# Ribosome hibernation promoting factor: what does this target ask of a binder?

The target is ribosome hibernation promoting factor from Mesoaciditogaceae, possibly only one domain of it.

Target sequence: MSNTKGEIKLKIQYKSRNVDISESMKEYLKKKVEKLERLIDDDSADLEMKFEKEHERTTVEATLRLRSIIVRSKETTKDFYVAIDSCVDTLEKRFKRFKDRYMTLKREKVQPVQPEIKDTEETDKVVKIKKFILSPIDVNEAILQMELLGHEFFVFRNAEDGQINVLYKREDGNYGLIIPQ

Starting binder, the first incumbent: GLEFAERLVELAQEEMKQVLEEYIEEISEINPELVEILKLLLPAFFAQLEDFLESFEEEYDEEEDEEEEEAEFAERLGRMFSNMMQYVEEIIQ

Structure prediction before any mutation:
Amino acid sequence: MSNTKGEIKLKIQYKSRNVDISESMKEYLKKKVEKLERLIDDDSADLEMKFEKEHERTTVEATLRLRSIIVRSKETTKDFYVAIDSCVDTLEKRFKRFKDRYMTLKREKVQPVQPEIKDTEETDKVVKIKKFILSPIDVNEAILQMELLGHEFFVFRNAEDGQINVLYKREDGNYGLIIPQ
Amino acid sequence: GLEFAERLVELAQEEMKQVLEEYIEEISEINPELVEILKLLLPAFFAQLEDFLESFEEEYDEEEDEEEEEAEFAERLGRMFSNMMQYVEEIIQ
Repeated sequence: MSNTKGEIKLKIQYKSRNVDISESMKEYLKKKVEKLERLIDDDSADLEMKFEKEHERTTVEATLRLRSIIVRSKETTKDFYVAIDSCVDTLEKRFKRFKDRYMTLKREKVQPVQPEIKDTEETDKVVKIKKFILSPIDVNEAILQMELLGHEFFVFRNAEDGQINVLYKREDGNYGLIIPQ
Repeated sequence: GLEFAERLVELAQEEMKQVLEEYIEEISEINPELVEILKLLLPAFFAQLEDFLESFEEEYDEEEDEEEEEAEFAERLGRMFSNMMQYVEEIIQ
């Protein structure tokens, strides 16, 4: 009858490529993230763990989602347990950094708000960004890509000068361009 | 009022500066191109916030409910901050 609610536990989703995730790895991860669980104040949080093996190299990527906030870490080592340790430690460090900044803004009556979840996959966005950094484009193409992705900022390599530029969208609907000096 | 909005923009700019500097320090030995990118995102964020502040100042009406105007400004500013944080996370991974 009694349903006592304790700390919110992370909902962990496991994904893998070229490796089977053992029960001992899952148990190790669950224990390792206990400290992170205690740091989370939100009523919902999802942790996605991706495990990939390529020959002797193992990669662990962690993505923590709290409402609209995404924090990530990625580690490549020869040993999955070392990769889990480093990955979770980095994730915790980055989350604490964000949490500290959030509490500062909240005291000054500035609160980060949760945006609506978009249909576009995070992987698709990252691939498109890296493509334009590797293959220079002009500003007009960058504007088009920024609008298609629904971003307010867009990093690209400008074909005209070969440098990394940043587009941003102005309040009046025009665009600003940040060029390195 | 207007001083409130100016202070919040300055706070958000300083907070983002600290966040990006910490990321840069973390990745400086690993990926120098990402460091260059993060260094450019900071002035882009500053420019966006200054444009937002200017727009607010042009439309500010002292006769309207000050608390409601300040709350709407702060909410949108927080959303802009969170959007940049999310974009930074997408880029570094």

The structures and effects below are computed, not measured: they are what a structure prediction model expects, and real binding may differ.

## 1. Serine 55 to phenylalanine, glutamate 89 to glycine

What happens when the binder's helix 2 swaps serine 55 for phenylalanine while helix 3 swaps glutamate 89 for glycine? Predicted binding is stronger, and both mutations are carried forward. Ser55 sat against the target's Glu171; Phe55 covers both Glu171 and Asp172, perhaps simply because it is larger. Glu89 had only slight contact with the target's Ile70, Arg72 and Arg94, and Gly89 has none. The whole pose also shifts: binder Gln48 now bonds to the backbone of target Lys169 and Asp51 to Tyr168, while helix 1 loses salt bridges to Arg97 and Arg101. The gain therefore can't be pinned on either mutation.

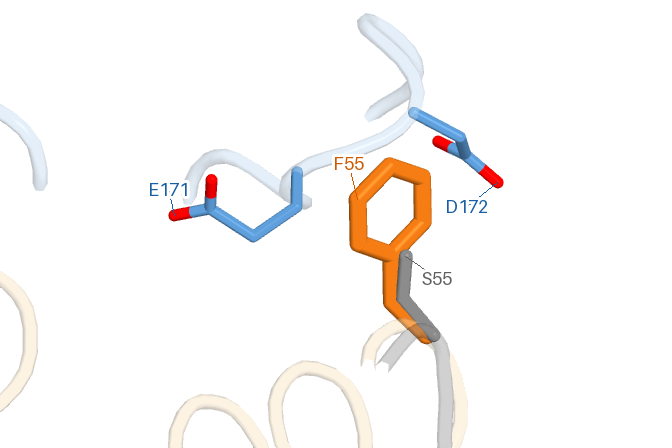
Close-up of serine 55 to phenylalanine near the target's Glu171 and Asp172, with the old binder laid onto the new pose; the old side chain is gray, the new one orange and the target's residues blue. Throughout, dashed lines are the polar contacts of just the one model drawn; a bond that most other predictions lack is treated as absent in the text.

## 2. Leucine 40 to arginine, alanine 47 to leucine

Both residues lie on helix 2, facing the target. What if leucine 40 becomes arginine and alanine 47 becomes leucine? Predicted affinity falls sharply, and the incumbent stays. Leu40 rests on the target's Ile164, Val166 and Pro180, and Ala47 on its Tyr168. In the mutant the model can't settle on a trustworthy placement, so no new contacts can be read. A likely reason is that arginine brings a charge into a greasy patch, though the larger residue at 47 may share the blame.

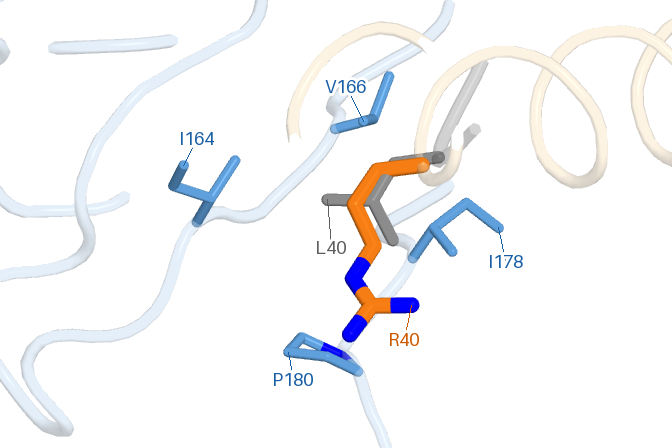
Close-up of leucine 40 to arginine, with the target's Ile164, Val166, Ile178 and Pro180.

## 3. Aspartate 51 to asparagine

Now a single mutation: can aspartate 51, on helix 2, give up its charge and become asparagine? By the model, this mutant is far less likely to bind, and the incumbent stays. Asp51 forms a salt bridge with the target's Arg170 and a hydrogen bond with its Tyr168. Asparagine is nearly the same size but neutral, so the salt bridge can't survive. That may contribute, yet one lost charge pair hardly accounts for so large a drop, and the mutant's pose is too uncertain to tell us more.

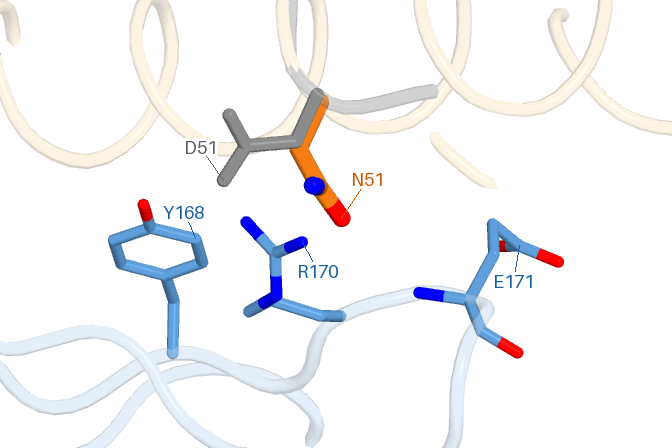
Close-up of aspartate 51 to asparagine, with the variant laid onto the earlier design's pose and the target's Tyr168, Arg170 and Glu171 drawn.

## 4. Proline 43 to glutamine, asparagine 83 to histidine

Proline 43 sits within helix 2, and asparagine 83 on helix 3. What if they become glutamine and histidine? The modelled interaction gets stronger, and both mutations join the incumbent. Pro43 only grazed the target's Ile178, whereas Gln43 rests firmly against it. His83 lies against target Glu152, where Asn83 had made a hydrogen bond. Binder Glu33 and Ile37 also gain contact with Ile164. Proline fits poorly inside helices, so its removal may help, but the two mutations were not separated.

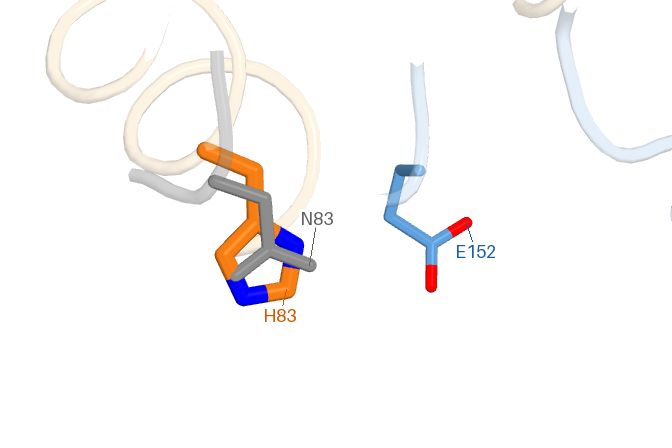
Close-up of asparagine 83 to histidine beside the target's Glu152.

## 5. Glutamine 43 to phenylalanine, tyrosine 87 to tryptophan

Would more aromatic bulk help? Here glutamine 43 on helix 2 becomes phenylalanine, and tyrosine 87 on helix 3 becomes tryptophan. The mutant is far inferior by the score, so Gln43 and Tyr87 remain. Tyr87 is well occupied: it touches the target's His151, Phe153, Phe154 and Val155 and hydrogen-bonds to the backbone of Val155. Tryptophan is larger and lacks tyrosine's hydroxyl, so it may not be able to do the same job. Gln43, resting on Ile178, changed at the same time, and with no reliable pose the two effects can't be told apart.

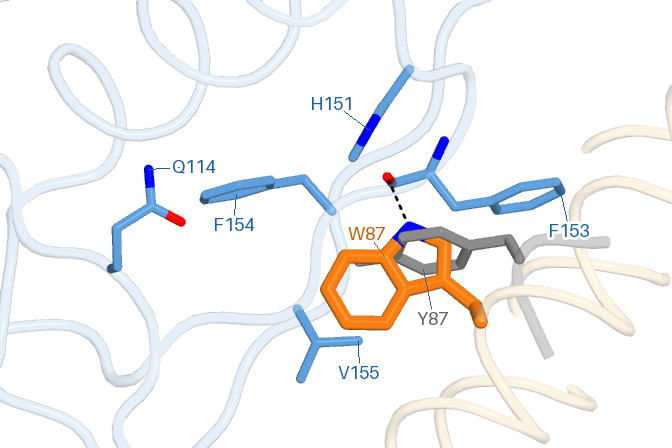
Close-up of tyrosine 87 to tryptophan, with the target's Gln114, His151, Phe153, Phe154 and Val155.

## 6. Methionine 84 to tryptophan, glutamine 93 to glutamate

What do we expect if methionine 84 on helix 3 becomes tryptophan and glutamine 93, at the binder's tail, becomes glutamate? Predicted binding is much weaker, and the incumbent holds. Met84 lies against the target's Phe153; Gln93 makes only passing contact with its Lys130. A glutamate near a lysine ought to be agreeable on charge alone, so tryptophan's bulk is the likelier problem. That remains a guess, since the model finds no dependable pose.

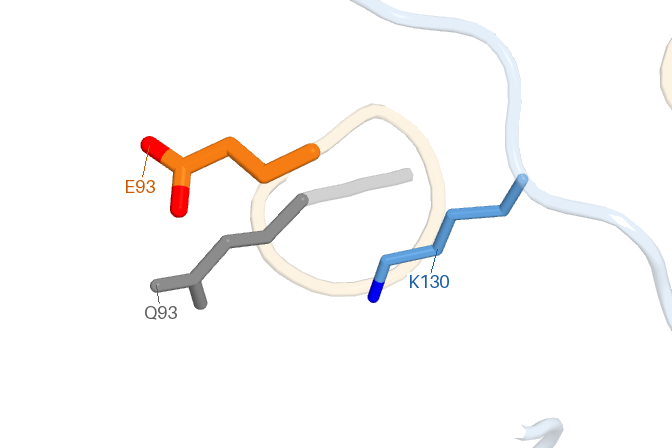
Close-up of glutamine 93 to glutamate near the target's Lys130, with the variant laid onto the earlier design's pose.

## 7. Asparagine 31 to serine, glutamate 62 to proline

And what of residues in the binder's loops? Asparagine 31 becomes serine and glutamate 62 becomes proline. Predicted affinity is essentially unchanged, and the incumbent stays. Neither position has a steady contact with the target before or after. With nothing at the interface to gain or lose, a flat result is what we might expect.

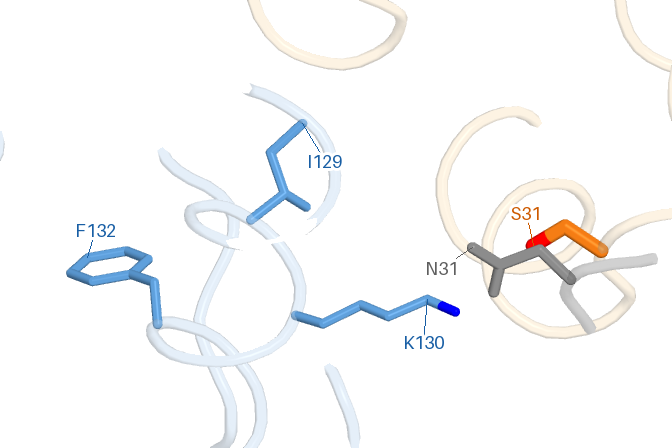
Close-up of asparagine 31 to serine, with the target's Ile129, Lys130 and Phe132.

## 8. Asparagine 31 to aspartate, alanine 44 to phenylalanine

Suppose asparagine 31 becomes aspartate while alanine 44, on helix 2, becomes phenylalanine. What then? The modelled interaction gets far weaker, and neither mutation is kept. Asn31 has no steady contact, but Ala44 sits against the target's Phe153, Val166 and Tyr168. Phenylalanine is greasy too, so polarity isn't the obvious objection; size may be, if the space there is tight. The pose is too unsure to show it.

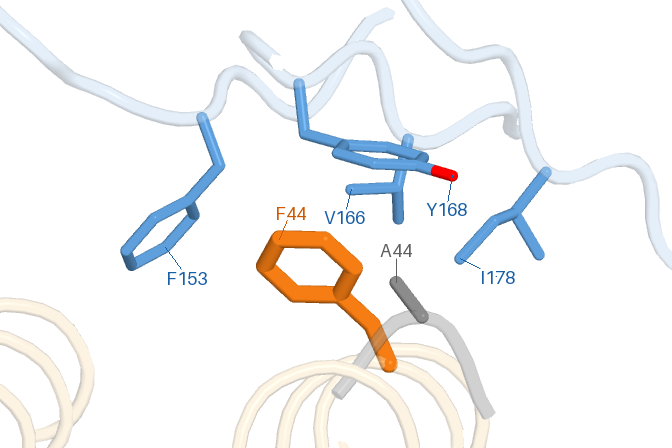
Close-up of alanine 44 to phenylalanine, with the target's Phe153, Val166, Tyr168 and Ile178.

## 9. Glutamate 33 to aspartate, leucine 34 to isoleucine, alanine 44 to phenylalanine

Does phenylalanine 44 fare differently in other company? This time glutamate 33 becomes aspartate and leucine 34 becomes isoleucine, all on helix 2. The mutant is again much less likely to bind, by the model, and the incumbent stands. Glu33 forms a salt bridge with the target's Arg157 and touches Ile164; Leu34 has no steady target contact. Aspartate keeps the charge but is shorter, so it may reach Arg157 less well. Phe44 is common to both failures, which is suggestive, but it has still not been tried alone.

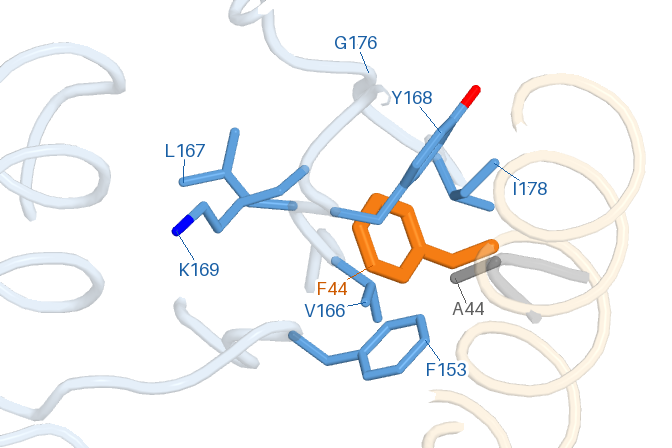
Close-up of alanine 44 to phenylalanine, with the variant laid onto the earlier design's pose and the target's Phe153, Val166, Leu167, Tyr168, Lys169, Gly176 and Ile178 drawn.

## 10. Glutamate 90 to leucine

Glutamate 90, on helix 3, only brushes the target's Arg72 and His151. What if it becomes leucine? Predicted binding is stronger, and Leu90 enters the incumbent. Its own contacts remain slight, now with target Ile117 and His151. Elsewhere, the backbone of binder Gln93 gains a hydrogen bond to Lys130, while Glu33 and Ile37 lose touch with Ile164. A greasy side chain may suit Ile117 better than a charged one, but such light contact explains only part of the gain at best.

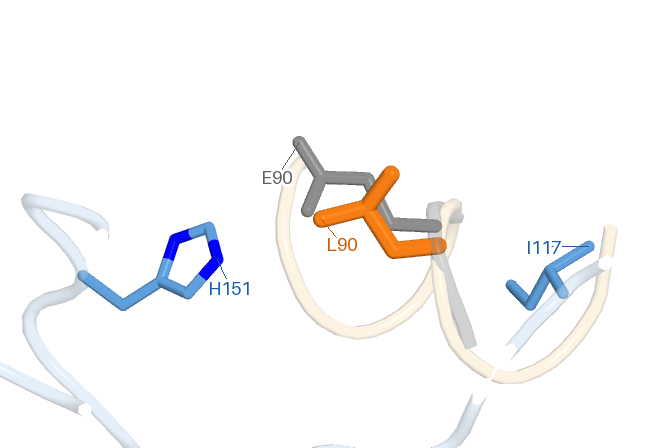
Close-up of glutamate 90 to leucine near the target's Ile117 and His151, with the old binder laid onto the new pose.

## 11. Glutamate 36 to isoleucine, alanine 44 to lysine

If position 44 takes a long, charged lysine, while glutamate 36 on the same helix becomes isoleucine, what follows? Predicted affinity drops steeply, and the incumbent is unchanged. Ala44 lies against the target's Phe153 and Val166, and Glu36 just grazes Pro180. Lysine is both bulkier than alanine and charged, a doubtful match for those greasy neighbours. Once more a partner mutation clouds the verdict, and the pose can't be trusted.

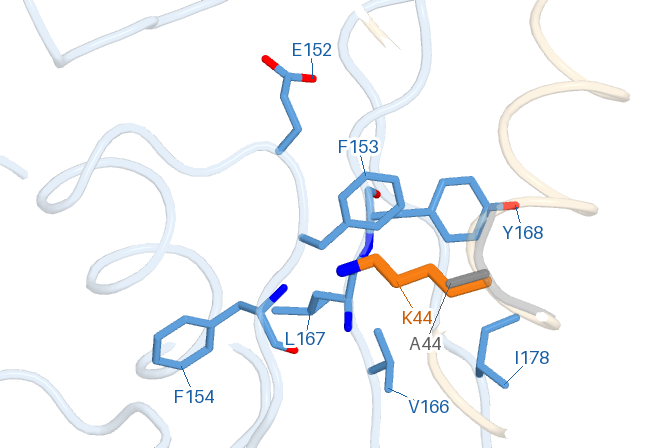
Close-up of alanine 44 to lysine, with the variant laid onto the earlier design's pose and the target's Glu152, Phe153, Phe154, Val166, Leu167, Tyr168 and Ile178 drawn.

## 12. Glutamine 48 to glutamate, aspartate 51 to glutamate

Helix 2 again: can glutamine 48 and aspartate 51 both become glutamate? The mutant is far inferior by the score, and both original residues stay. Gln48 rests on the target's Phe153 and Tyr168 and hydrogen-bonds to the backbone of Lys169; Asp51 pairs with Arg170 and bonds to Tyr168. Glu48 adds a negative charge close to the target's own Glu152, which may repel it. Glu51 keeps its charge and is merely longer, and its share of the loss is unknown.

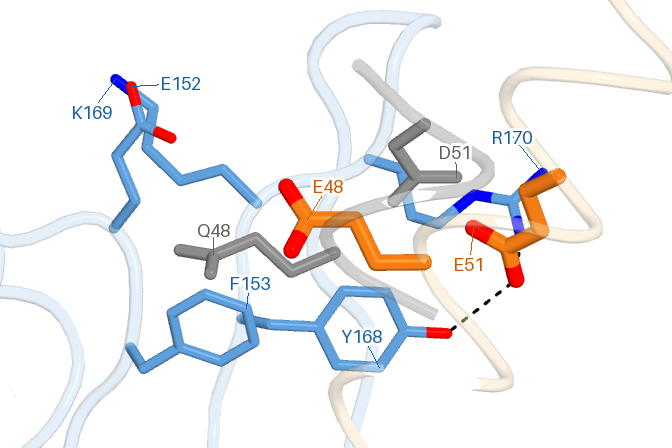
Close-up of glutamine 48 to glutamate and aspartate 51 to glutamate, with the target's Glu152, Phe153, Tyr168, Lys169 and Arg170.

## 13. Glutamate 36 to glutamine, aspartate 51 to asparagine, isoleucine 91 to phenylalanine

Asparagine 51 returns, now alongside glutamine at 36 and phenylalanine at 91 on helix 3. Does the company matter? By the model this mutant is more likely to bind, and all three mutations are carried forward. Asn51 gives up the salt bridge but still rests on the target's Arg170, and it hydrogen-bonds to the backbone of Glu171. Phe91 touches Val155 as well as Phe132, where Ile91 touched only the latter, perhaps thanks to its greater size. Gln36 still makes only light contact. The contacts don't explain why Asn51 is acceptable here after failing alone.

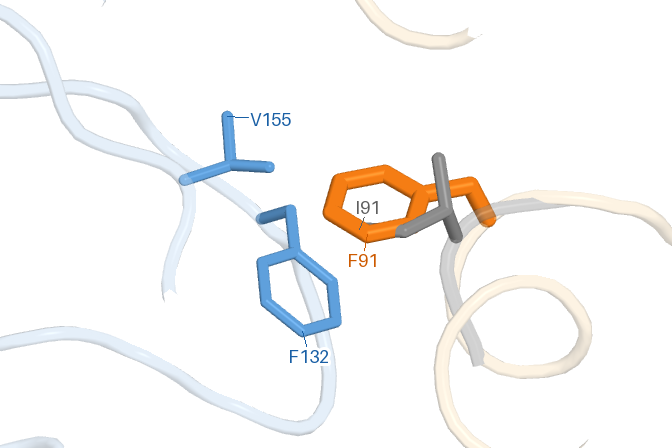
Close-up of isoleucine 91 to phenylalanine near the target's Phe132 and Val155, with the old binder laid onto the new pose.

## 14. Glutamate 22 to glycine, methionine 80 to lysine

What if glutamate 22, midway along helix 1, becomes glycine, and methionine 80 on helix 3 becomes lysine? Predicted binding is far weaker, and the incumbent stays. Glu22 has no steady contact with the target, and Met80 only skims its Glu171. Lysine's charge should, if anything, suit that glutamate, so the interface offers no clear explanation. Glycine makes helices more flexible, and a loosened binder is one possibility.

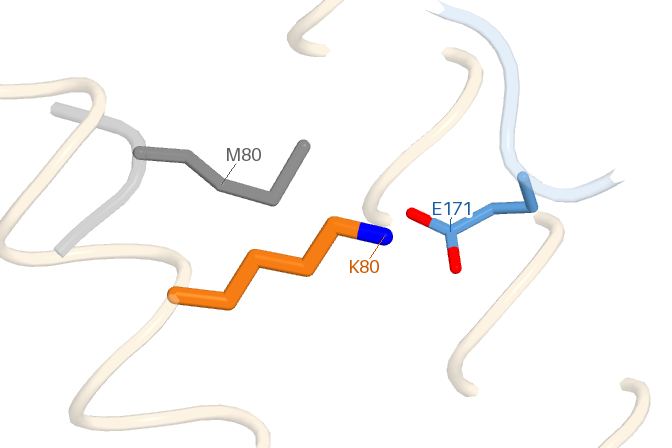
Close-up of methionine 80 to lysine near the target's Glu171, with the variant laid onto the earlier design's pose.

## 15. Glutamate 3 to glycine, glutamate 68 to alanine

Glutamate 3 is near the start of helix 1 and glutamate 68 is on helix 3. Do they matter if they become glycine and alanine? The score barely moves, and the incumbent is kept. Neither position steadily touches the target in either version. Binder Asn31 and Gln93 pick up contacts with Lys130, but these bring no clear benefit. Distance from the interface probably explains the tolerance.

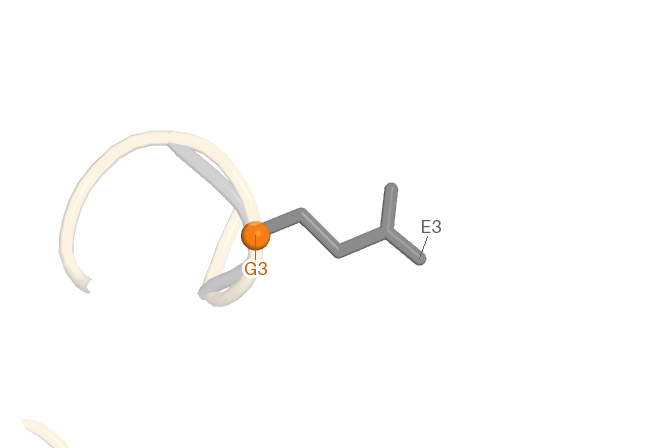
Close-up of glutamate 3 to glycine, with the old binder laid onto the new pose and no target residue close enough to be drawn.

## 16. Glutamine 48 to asparagine

Can glutamine 48 be shortened to asparagine, with nothing else altered? The modelled interaction gets weaker, plainly though not drastically, and Gln48 remains. Asn48 still rests on the target's Phe153 and Tyr168 but loses the hydrogen bond to the backbone of Lys169, probably because it is shorter. Ala44 also loses contact with Tyr168. His83 gains a hydrogen bond to Glu152, which evidently doesn't make up the difference.

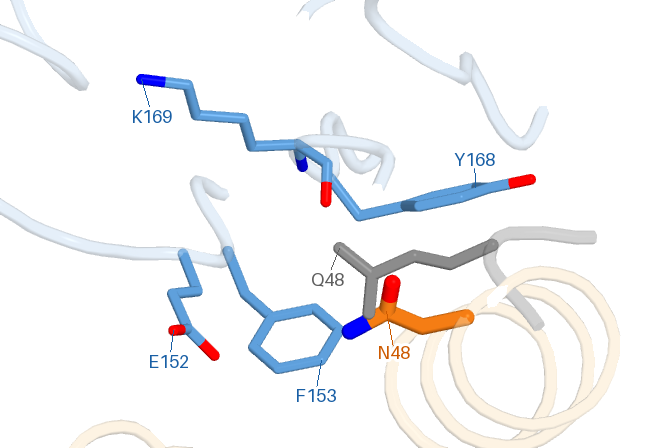
Close-up of glutamine 48 to asparagine, with the target's Glu152, Phe153, Tyr168 and Lys169.

## 17. Glutamine 36 to tyrosine, glutamine 86 to serine

Last question: what if glutamine 36 on helix 2 becomes tyrosine, and glutamine 86 on helix 3 becomes serine? Predicted affinity falls, and neither mutation is adopted. Tyr36 actually rests more firmly on the target's Ile164 and Pro180 than Gln36 did, while Ser86 loses a slight contact with Lys74. So more contact doesn't guarantee a better score, and these contacts don't explain the loss.

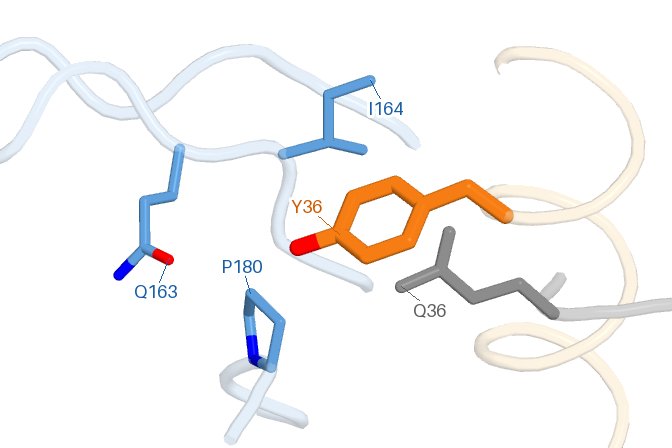
Close-up of glutamine 36 to tyrosine, with the target's Gln163, Ile164 and Pro180.

## What does this target want?

The best design is the incumbent left by mutant 13, predicted to bind far more strongly than the starting binder.

Final binder sequence: GLEFAERLVELAQEEMKQVLEEYIEEISEINPELVQILKLLLQAFFAQLENFLEFFEEEYDEEEDEEEEEAEFAERLGRMFSHMMQYVGLFIQ

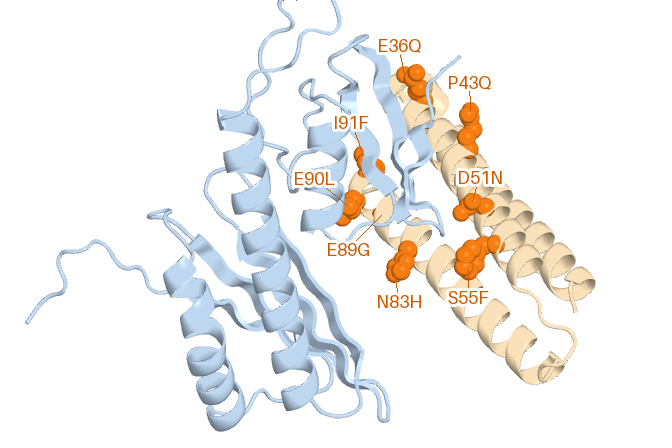
The whole final complex, with the target pale blue, the binder pale orange and the side chains that differ from the start shown as orange spheres.

The predictions favor a greasy core on helix 2: Ile37, Leu40 and Leu41 against the target's Val155, Ile164, Val166 and Pro180. Avoid charge there; arginine 40 fared very badly, albeit with a second mutation. Keep position 44 small: phenylalanine twice and lysine once came with large losses, though never alone.

On helix 3, keep Met84 and Tyr87 around Phe153, since tryptophan at either position accompanied a steep fall. Phenylalanine at 55 and 91 arrived with gains, each in a combination.

Polar partners matter at the edges. Glu33 pairs with Arg157, and Arg76 with Glu171. Position 48 wants glutamine: asparagine alone is worse, and glutamate, tested with a change at 51, much worse. Position 51 depends on context, as asparagine failed alone but succeeded in company.

Finally, residues away from the target, such as 3, 62 and 68, tolerate change, but lack of contact is no guarantee of safety, as the mutant with glycine 22 warns.